# Minibinder mutations against 6-pyruvoyltetrahydropterin synthase

The target was 6-pyruvoyltetrahydropterin synthase from the Asgard group.

Target sequence: MHSVRVKDQRMHFSSSHFLKSEGEVENLHGHNYSLKIRLTGPLNDDGMVYDFRKAKTKALEICKTLDHKVLLPGESTNINISKSDGFIEVNVGEKRYVFPEEDCVILQTKATTAELLAQYIHENLEFPKDFKVKVCVSESEGSTGCYEK

Starting binder: GDIELLIRVYNKYLGALDPLFIRRLAKKFGGNEKEFEKAAIELFMKYYKMSEKEARKVARKARRELRRARAAQ

Computed backbone of the complex, before any changes:
């Protein structure tokens, strides 16, 4: 088994979010997220684990869908999301937000933590099942969440 | 093809929902309009908190737009 690490300056997205935990709701804020991927698996006939260009293309497509968006956790039981007349209304605790629909992306996640974003990205990369794939998402230099399967 | 047309028409109505998920869903049904419409009604209800009546109304609008789009091809 051999591995490759895929990293590129373009593998990032700037997004806004907030978390709710234990009766506290964060203020809306943003991060410049960065993405790293490691693939471990068999070599092909040309001695490659996976084509770097194809891996980067997959990653960039996902980053594009998240970039310049408010990230909303569609599977959350604590954050109420609804649509009215081209707007997304979000209610959480005593806070109410109203966003243009095009500014939002609703993810099939229970929260928008770095580790759950890493899992979301991992699931959308769709590498062949023969590969062990680790996805890491960093909110900042010291705050990284990863998912490996 | 039928997958791209479904996505283009439904984007007006599911525009905040993750576009990668919507594409995978359309592919799952092979671009079948009836199966995709059933799924879309569930998504309107789950993620946009529409009633079933509201979701079906939006689905009828999308179906009419899809028919017009096919006729223009």
């Amino acid at each position: 088994m051999h591995s490759v690490r895929v990293k590129d300056q373009r593998m990032h997205f700037s997004s806004s979010h907030f978390l709710k935990s234990e009766g506290e709701v964060e203020n809306l804020h943003g991060h410049n997220y960065s993405l790293k991927i490691r693939l471990t698996g068999p070599l092909n006939d040309d001695g490659m684990v996976y084509d770097f260009r194809k891996a980067k293309t997959k990653a960039l497509e996902i980053c594009k869908t998240l970039d310049h968006k408010v990230l909303l956790p569609g599977e959350s039981t604590n954050i109420n999301i609804s649509k009215s007349d081209g707007f997304i209304e979000v209610n959480v605790g005593e806070k109410r937000y109203v966003f243009p629909e095009e500014d939002c992306v609703i993810l099939q996640t229970k929260a928008t933590t770095a580790e759950l974003l890493a899992q979301y990205i991992h699931e959308n990369l769709e590498f062949p099942k023969d590969f062990k794939v680790k996805v890491c998402v960093s909110e900042s230099e010291g705050s990284t969440g990863c998912y490996e399967k | 093809g039928d997958i791209e047309l479904l996505i283009r028409v439904y984007n007006k109505y599911l525009g905040a929902l993750d576009p990668l998920f919507i594409r995978r869903l359309a592919k799952k049904f092979g671009g079948n309009e009836k199966e995709f419409e059933k799924a879309a009604i569930e998504l309107f209800m789950k993620y946009y908190k529409m009633s079933e009546k509201e979701a079906r109304k939006v689905a009828r609008k999308a179906r009419r737009e899809l028919r017009r789009a096919r006729a223009a091809q």

All structures and binding effects described here, however plausible, were computed rather than measured.

## The binder's first loop and flanking helices

The first candidate, A16I, was a far poorer predicted binder than the starting design, which served as the reference. Binder Ala16, in the first loop, had nestled against target Ile88, Glu101, Cys104 and Ile106, its backbone hydrogen-bonded to Glu101 and Ile106. The mutant could not be placed reliably, suggesting too little room for a larger, branched side chain.

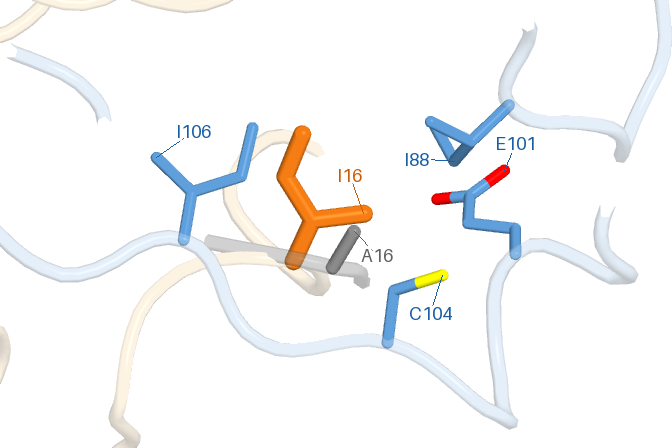
A16I is shown with the old side chain gray, the new one orange, and target Ile88, Glu101, Cys104 and Ile106 blue. Throughout, dashed lines are the polar contacts of just the one model drawn; the text counts only contacts that most of the models share.

With G15Y, in the same loop, predicted affinity was lower. The tyrosine lay against target Glu101 and Glu102, but the glycine's backbone hydrogen bond to Glu101 disappeared. The added surface apparently did not make up for that bond or for glycine's conformational freedom.

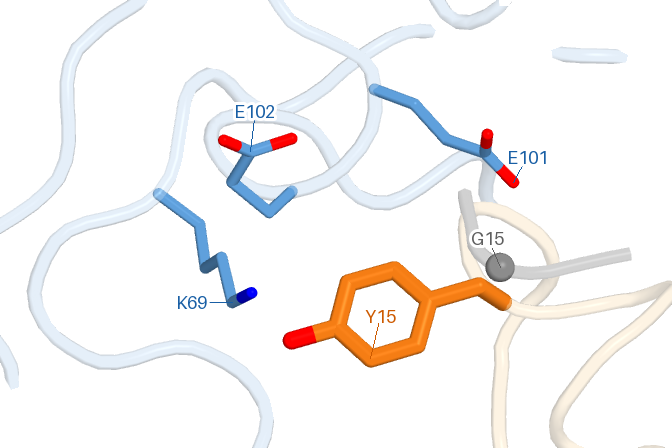
G15Y is shown with target Lys69, Glu101 and Glu102.

Pairing K12H in helix 1 with F21T in helix 2 gave a much poorer predicted binder, with no dependable complex. Binder Lys12 had made no lasting contact, whereas Phe21 had rested on target Gln108. Losing the aromatic ring is a plausible cause, although the mutations were not tested separately.

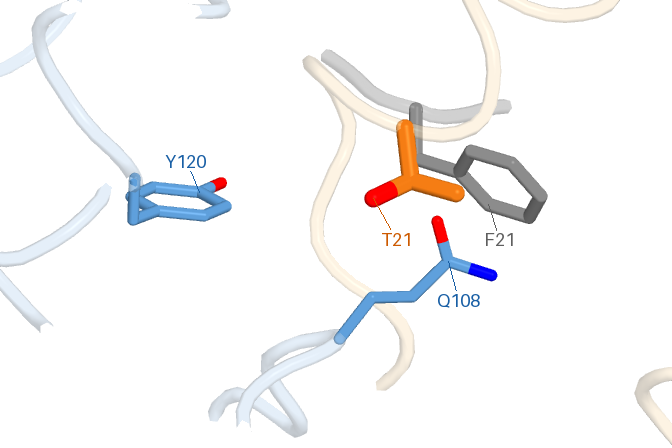
F21T appears beside target Gln108 and Tyr120.

The loop mutation D18E lowered predicted affinity. Like the aspartate, glutamate touched target Leu107 and hydrogen-bonded to Tyr120 and the Ile106 backbone, and it also reached target Thr65 and Val105. However, binder Gly15 lost its bond to target Glu101, and binder Leu20 left target Asn124. The longer side chain may have nudged its neighbors out of position.

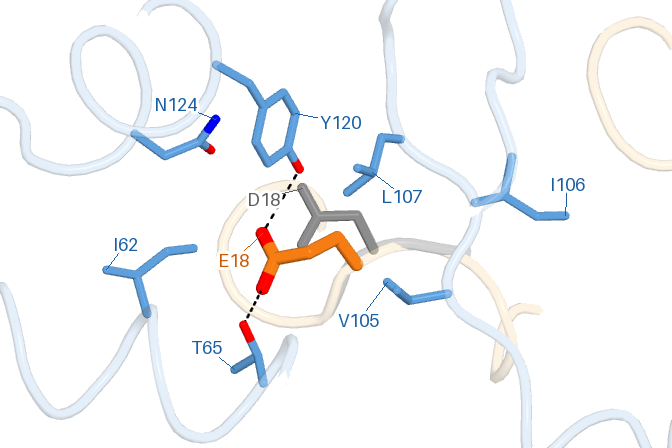
D18E is drawn among target Thr65, Val105, Ile106, Leu107 and Tyr120.

A candidate combining K12A and L14F in helix 1 with A16S in the loop had far lower predicted affinity, and its placement was uncertain. Of the binder residues replaced, Lys12 had lacked stable contacts and Leu14 had only grazed target Glu101. A polar serine may have suited Ala16's largely nonpolar niche poorly, but its effect was not isolated.

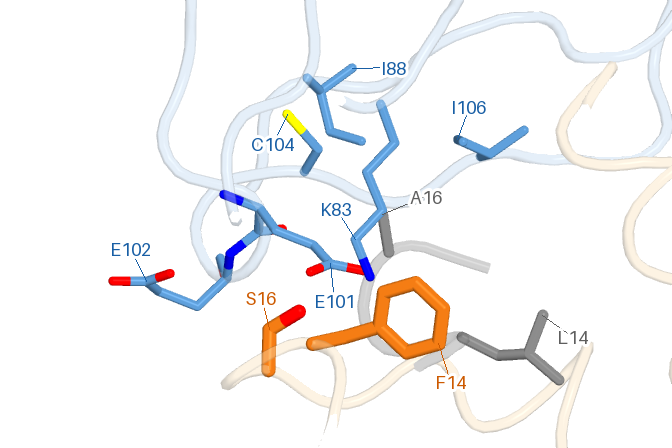
A16S and L14F are overlaid on the reference pose near target Ile88, Glu101, Cys104 and Ile106.

P19L, at the start of helix 2, produced a poorer predicted binder. Proline had leaned on target Thr65, while leucine found no steady partner. Binder Asp18 gained a hydrogen bond to that threonine but lost its backbone bond to target Ile106, and binder Gly15 and Ala16 also shed contacts. Proline's rigidity probably helped align the preceding loop.

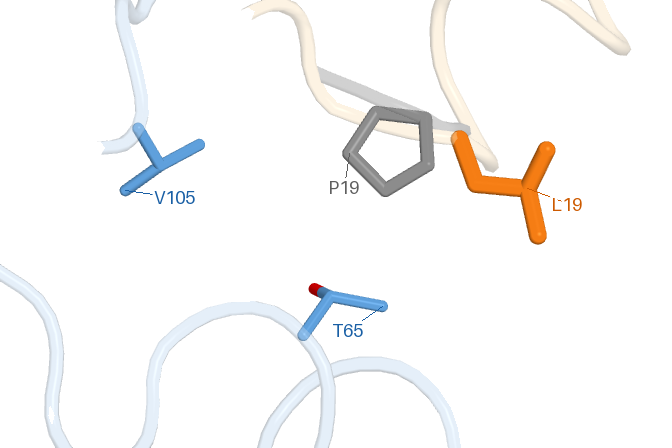
P19L is shown with target Thr65 and Val105.

## Contacts with the target's strands and the helix around Asn124

Predicted affinity was far lower for Y48N, in helix 3. The tyrosine had lain against target Lys83 and Ile106, hydrogen-bonded to Glu101, and paired its backbone with that of Lys83. No reliable complex emerged with asparagine, which was presumably too small and polar to cover the same surface.

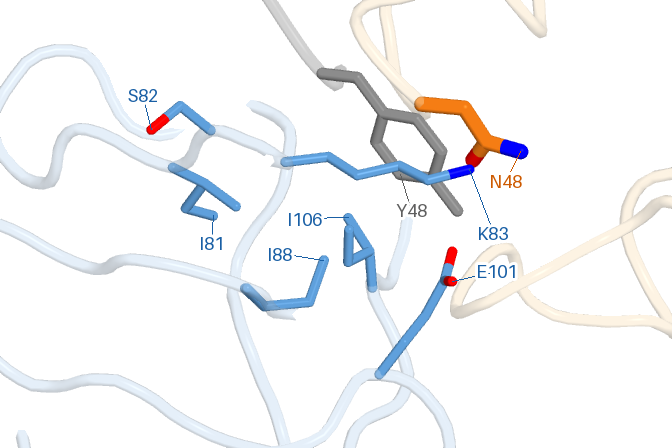
Y48N appears with target Lys83, Ile88, Glu101 and Ile106.

Together, I7V in helix 1, A16G in the loop and R24K in helix 2 gave a better predicted binder, which became the reference. Binder position 7 had no persistent target contact before or after. Glycine gave up alanine's packing but kept the backbone bond to target Ile106, and lysine bonded to the backbone of target Glu123 where arginine had bonded to Asn124. Elsewhere, binder Asp18 gained contact with target Val105 and binder Tyr47 bonded to target Gln108, while binder Tyr48 lost its hydrogen bonds. No single mutation could be credited.

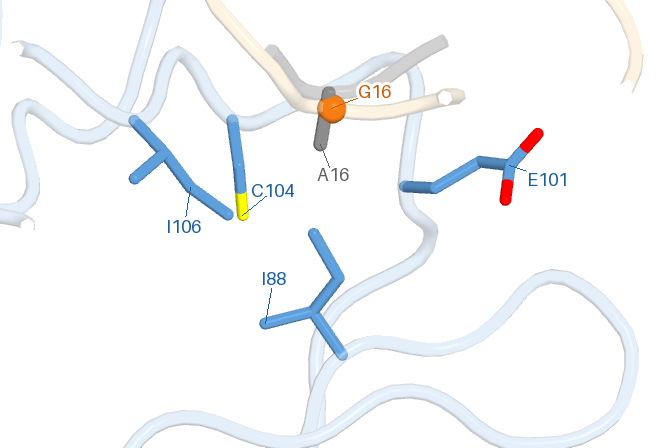
A16G is drawn with target Ile88, Glu101, Cys104 and Ile106.

The next candidate carried G16F, P19T and, in the loop after helix 3, K49N; its predicted affinity was much lower. The original residues had contacted target Ile106, Thr65 and Ser82, respectively, and the mutant had no trustworthy pose. Crowding at binder position 16 would fit the A16I result, though the other mutations may have contributed.

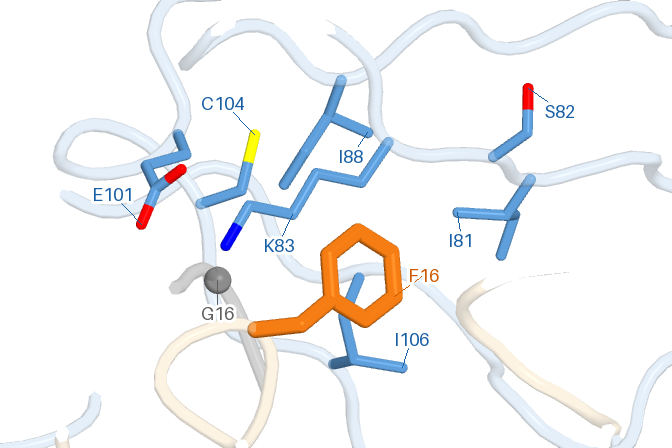
G16F is shown among target Ile88, Glu101, Cys104 and Ile106.

K24Y, in helix 2, was a poorer predicted binder than the reference. Lysine's hydrogen bond to the target Glu123 backbone vanished, and tyrosine made no lasting contact in its place. A flexible, positively charged side chain seemed better suited to reaching the oxygen atoms at this end of the target helix.

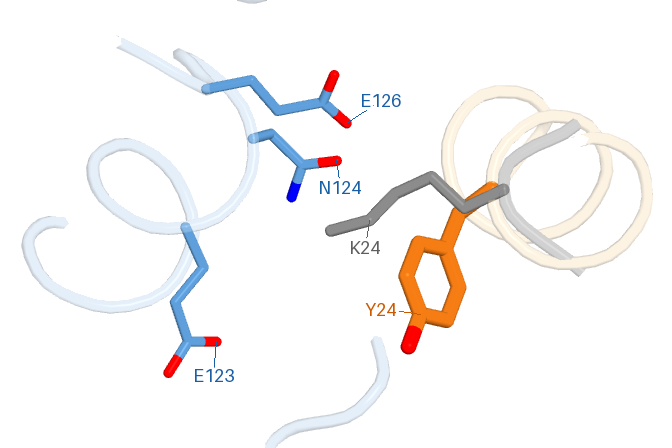
K24Y appears beside target Glu123, Asn124 and Glu126.

G16A in the loop, with V58E in helix 4, raised predicted affinity, and both were carried forward. The restored alanine again fitted against target Ile88, Cys104 and Ile106, and the backbone bonds from binder positions 15 and 16 to target Glu101 returned. Neither valine nor glutamate at binder position 58 touched the target consistently. The contacts therefore pointed to alanine, without excluding a role for glutamate.

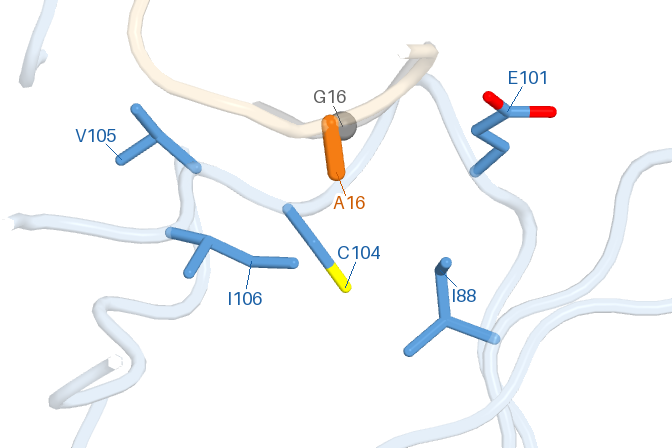
G16A is shown with target Ile88, Glu101, Cys104 and Ile106.

## The end of binder helix 3 and the first loop

K49M, just beyond helix 3, yielded a better predicted binder and became the reference. Lysine had by then only brushed target Asn80 and Ile81, whereas methionine settled against Asn80. Binder Glu58 also formed a salt bridge with target Lys83, although binder Tyr13 and Gly15 lost their backbone bonds to the target. A flexible, uncharged side chain may have fitted this strand more closely.

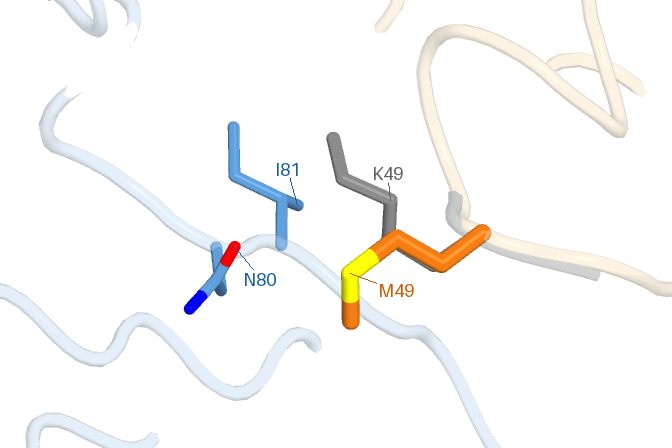
K49M is drawn beside target Asn80 and Ile81.

When A16Y in the loop was combined with K46R in helix 3, predicted affinity was far lower and no convincing complex formed. Binder Ala16 had sat against target Cys104 and Ile106, and binder Lys46 had made a salt bridge with target Glu75. Because arginine retains the positive charge, tyrosine's bulk was the likelier, though unproven, cause.

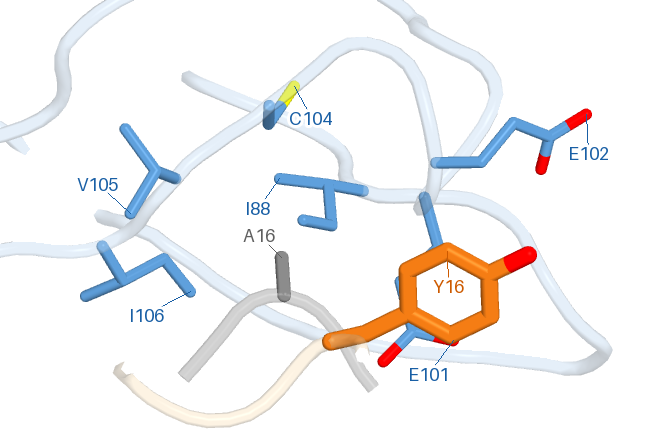
A16Y appears among target Ile88, Glu101, Cys104 and Ile106.

Y47W in helix 3, together with the reversion M49K, made a much poorer predicted binder that could not be positioned with confidence. Binder Tyr47 had contacted target Gly74, Glu75 and Gln108, hydrogen-bonding to Glu75 and Gln108. Tryptophan is larger and lacks the hydroxyl, so it may have disrupted that arrangement, compounding the loss of methionine's contact with target Asn80.

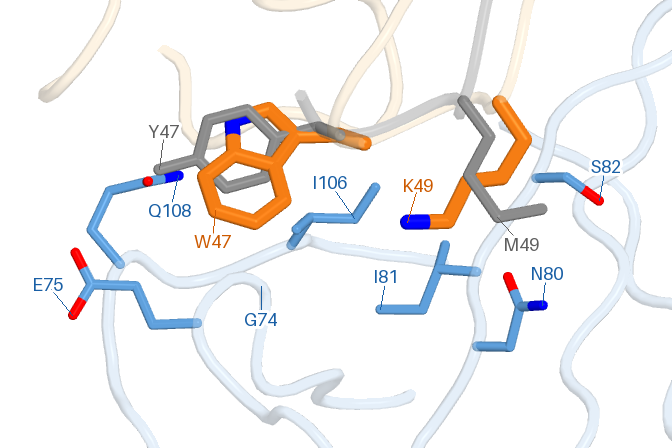
Y47W and M49K are shown with target Gly74, Glu75, Asn80 and Gln108.

The loop mutation D18F left predicted affinity far lower. Aspartate had lain against target Val105, Leu107 and Tyr120, with hydrogen bonds to Tyr120 and the Ile106 backbone. Phenylalanine gave no dependable pose, probably because its ring was too bulky and could not replace the side-chain hydrogen bond.

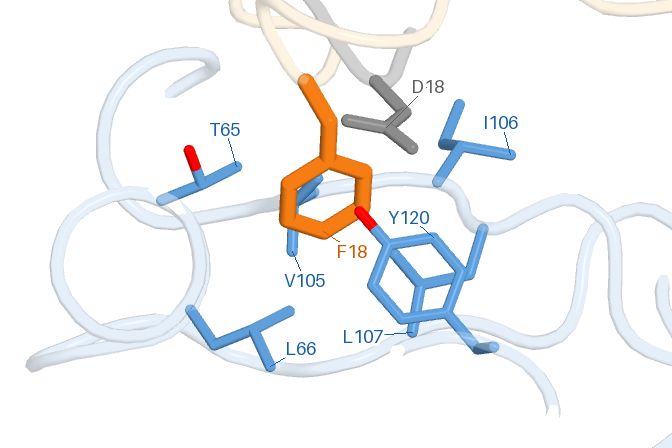
D18F is overlaid on the reference pose near target Val105, Ile106, Leu107 and Tyr120.

With M49F, after helix 3, the candidate was a poorer predicted binder. Phenylalanine touched target Asn80 as methionine had, and binder Tyr13 regained its backbone bond to target Lys83. The contacts did not explain the decline.

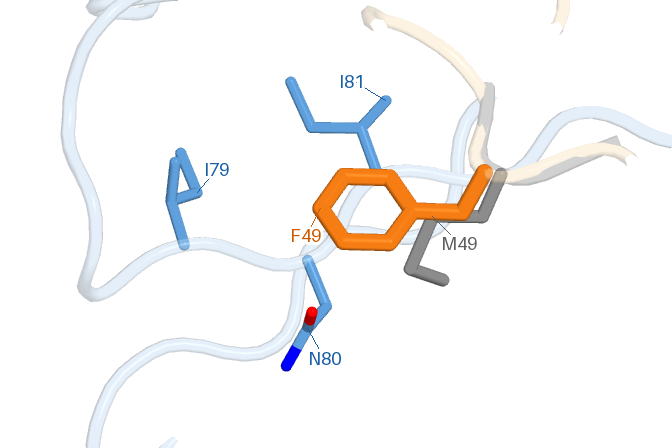
M49F is drawn with target Ile79, Asn80 and Ile81.

## The whole interface

The best design was the K49M candidate, a far better predicted binder than the start, with a confidently modelled interface. It retained I7V, R24K, K49M and V58E.

Final binder: GDIELLVRVYNKYLGALDPLFIRKLAKKFGGNEKEFEKAAIELFMKYYMMSEKEARKEARKARRELRRARAAQ

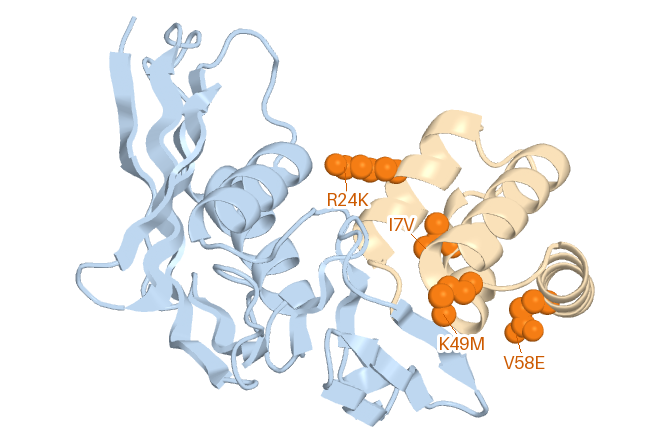
The final complex is shown with the target pale blue, the binder pale orange, and side chains that differ from the start as orange spheres.

The predictions favored a binder loop whose backbone paired with target Ile106, with glycine at position 15, a small residue at 16 (alanine, with glycine tolerated) and a short, hydrogen-bonding aspartate at 18 facing target Tyr120. In helix 2, they favored Pro19 against target Thr65 and a flexible hydrogen-bond donor such as Lys24 near target Glu123 and Asn124, with binder Leu20 and Phe21 supplying nonpolar contact.

Around helix 3, the preferred model placed binder Lys46 and Tyr47 at target Glu75, the aromatic binder Tyr48 across target Lys83 and Ile106, and binder Met49 on target Asn80. Binder Glu58, in helix 4, offered a negative charge to target Lys83. The predictions argued against enlarging binder positions 15, 16 or 18, exchanging Pro19 for leucine, reducing Tyr48 to a small polar residue, or placing aromatic rings at 24 or 49.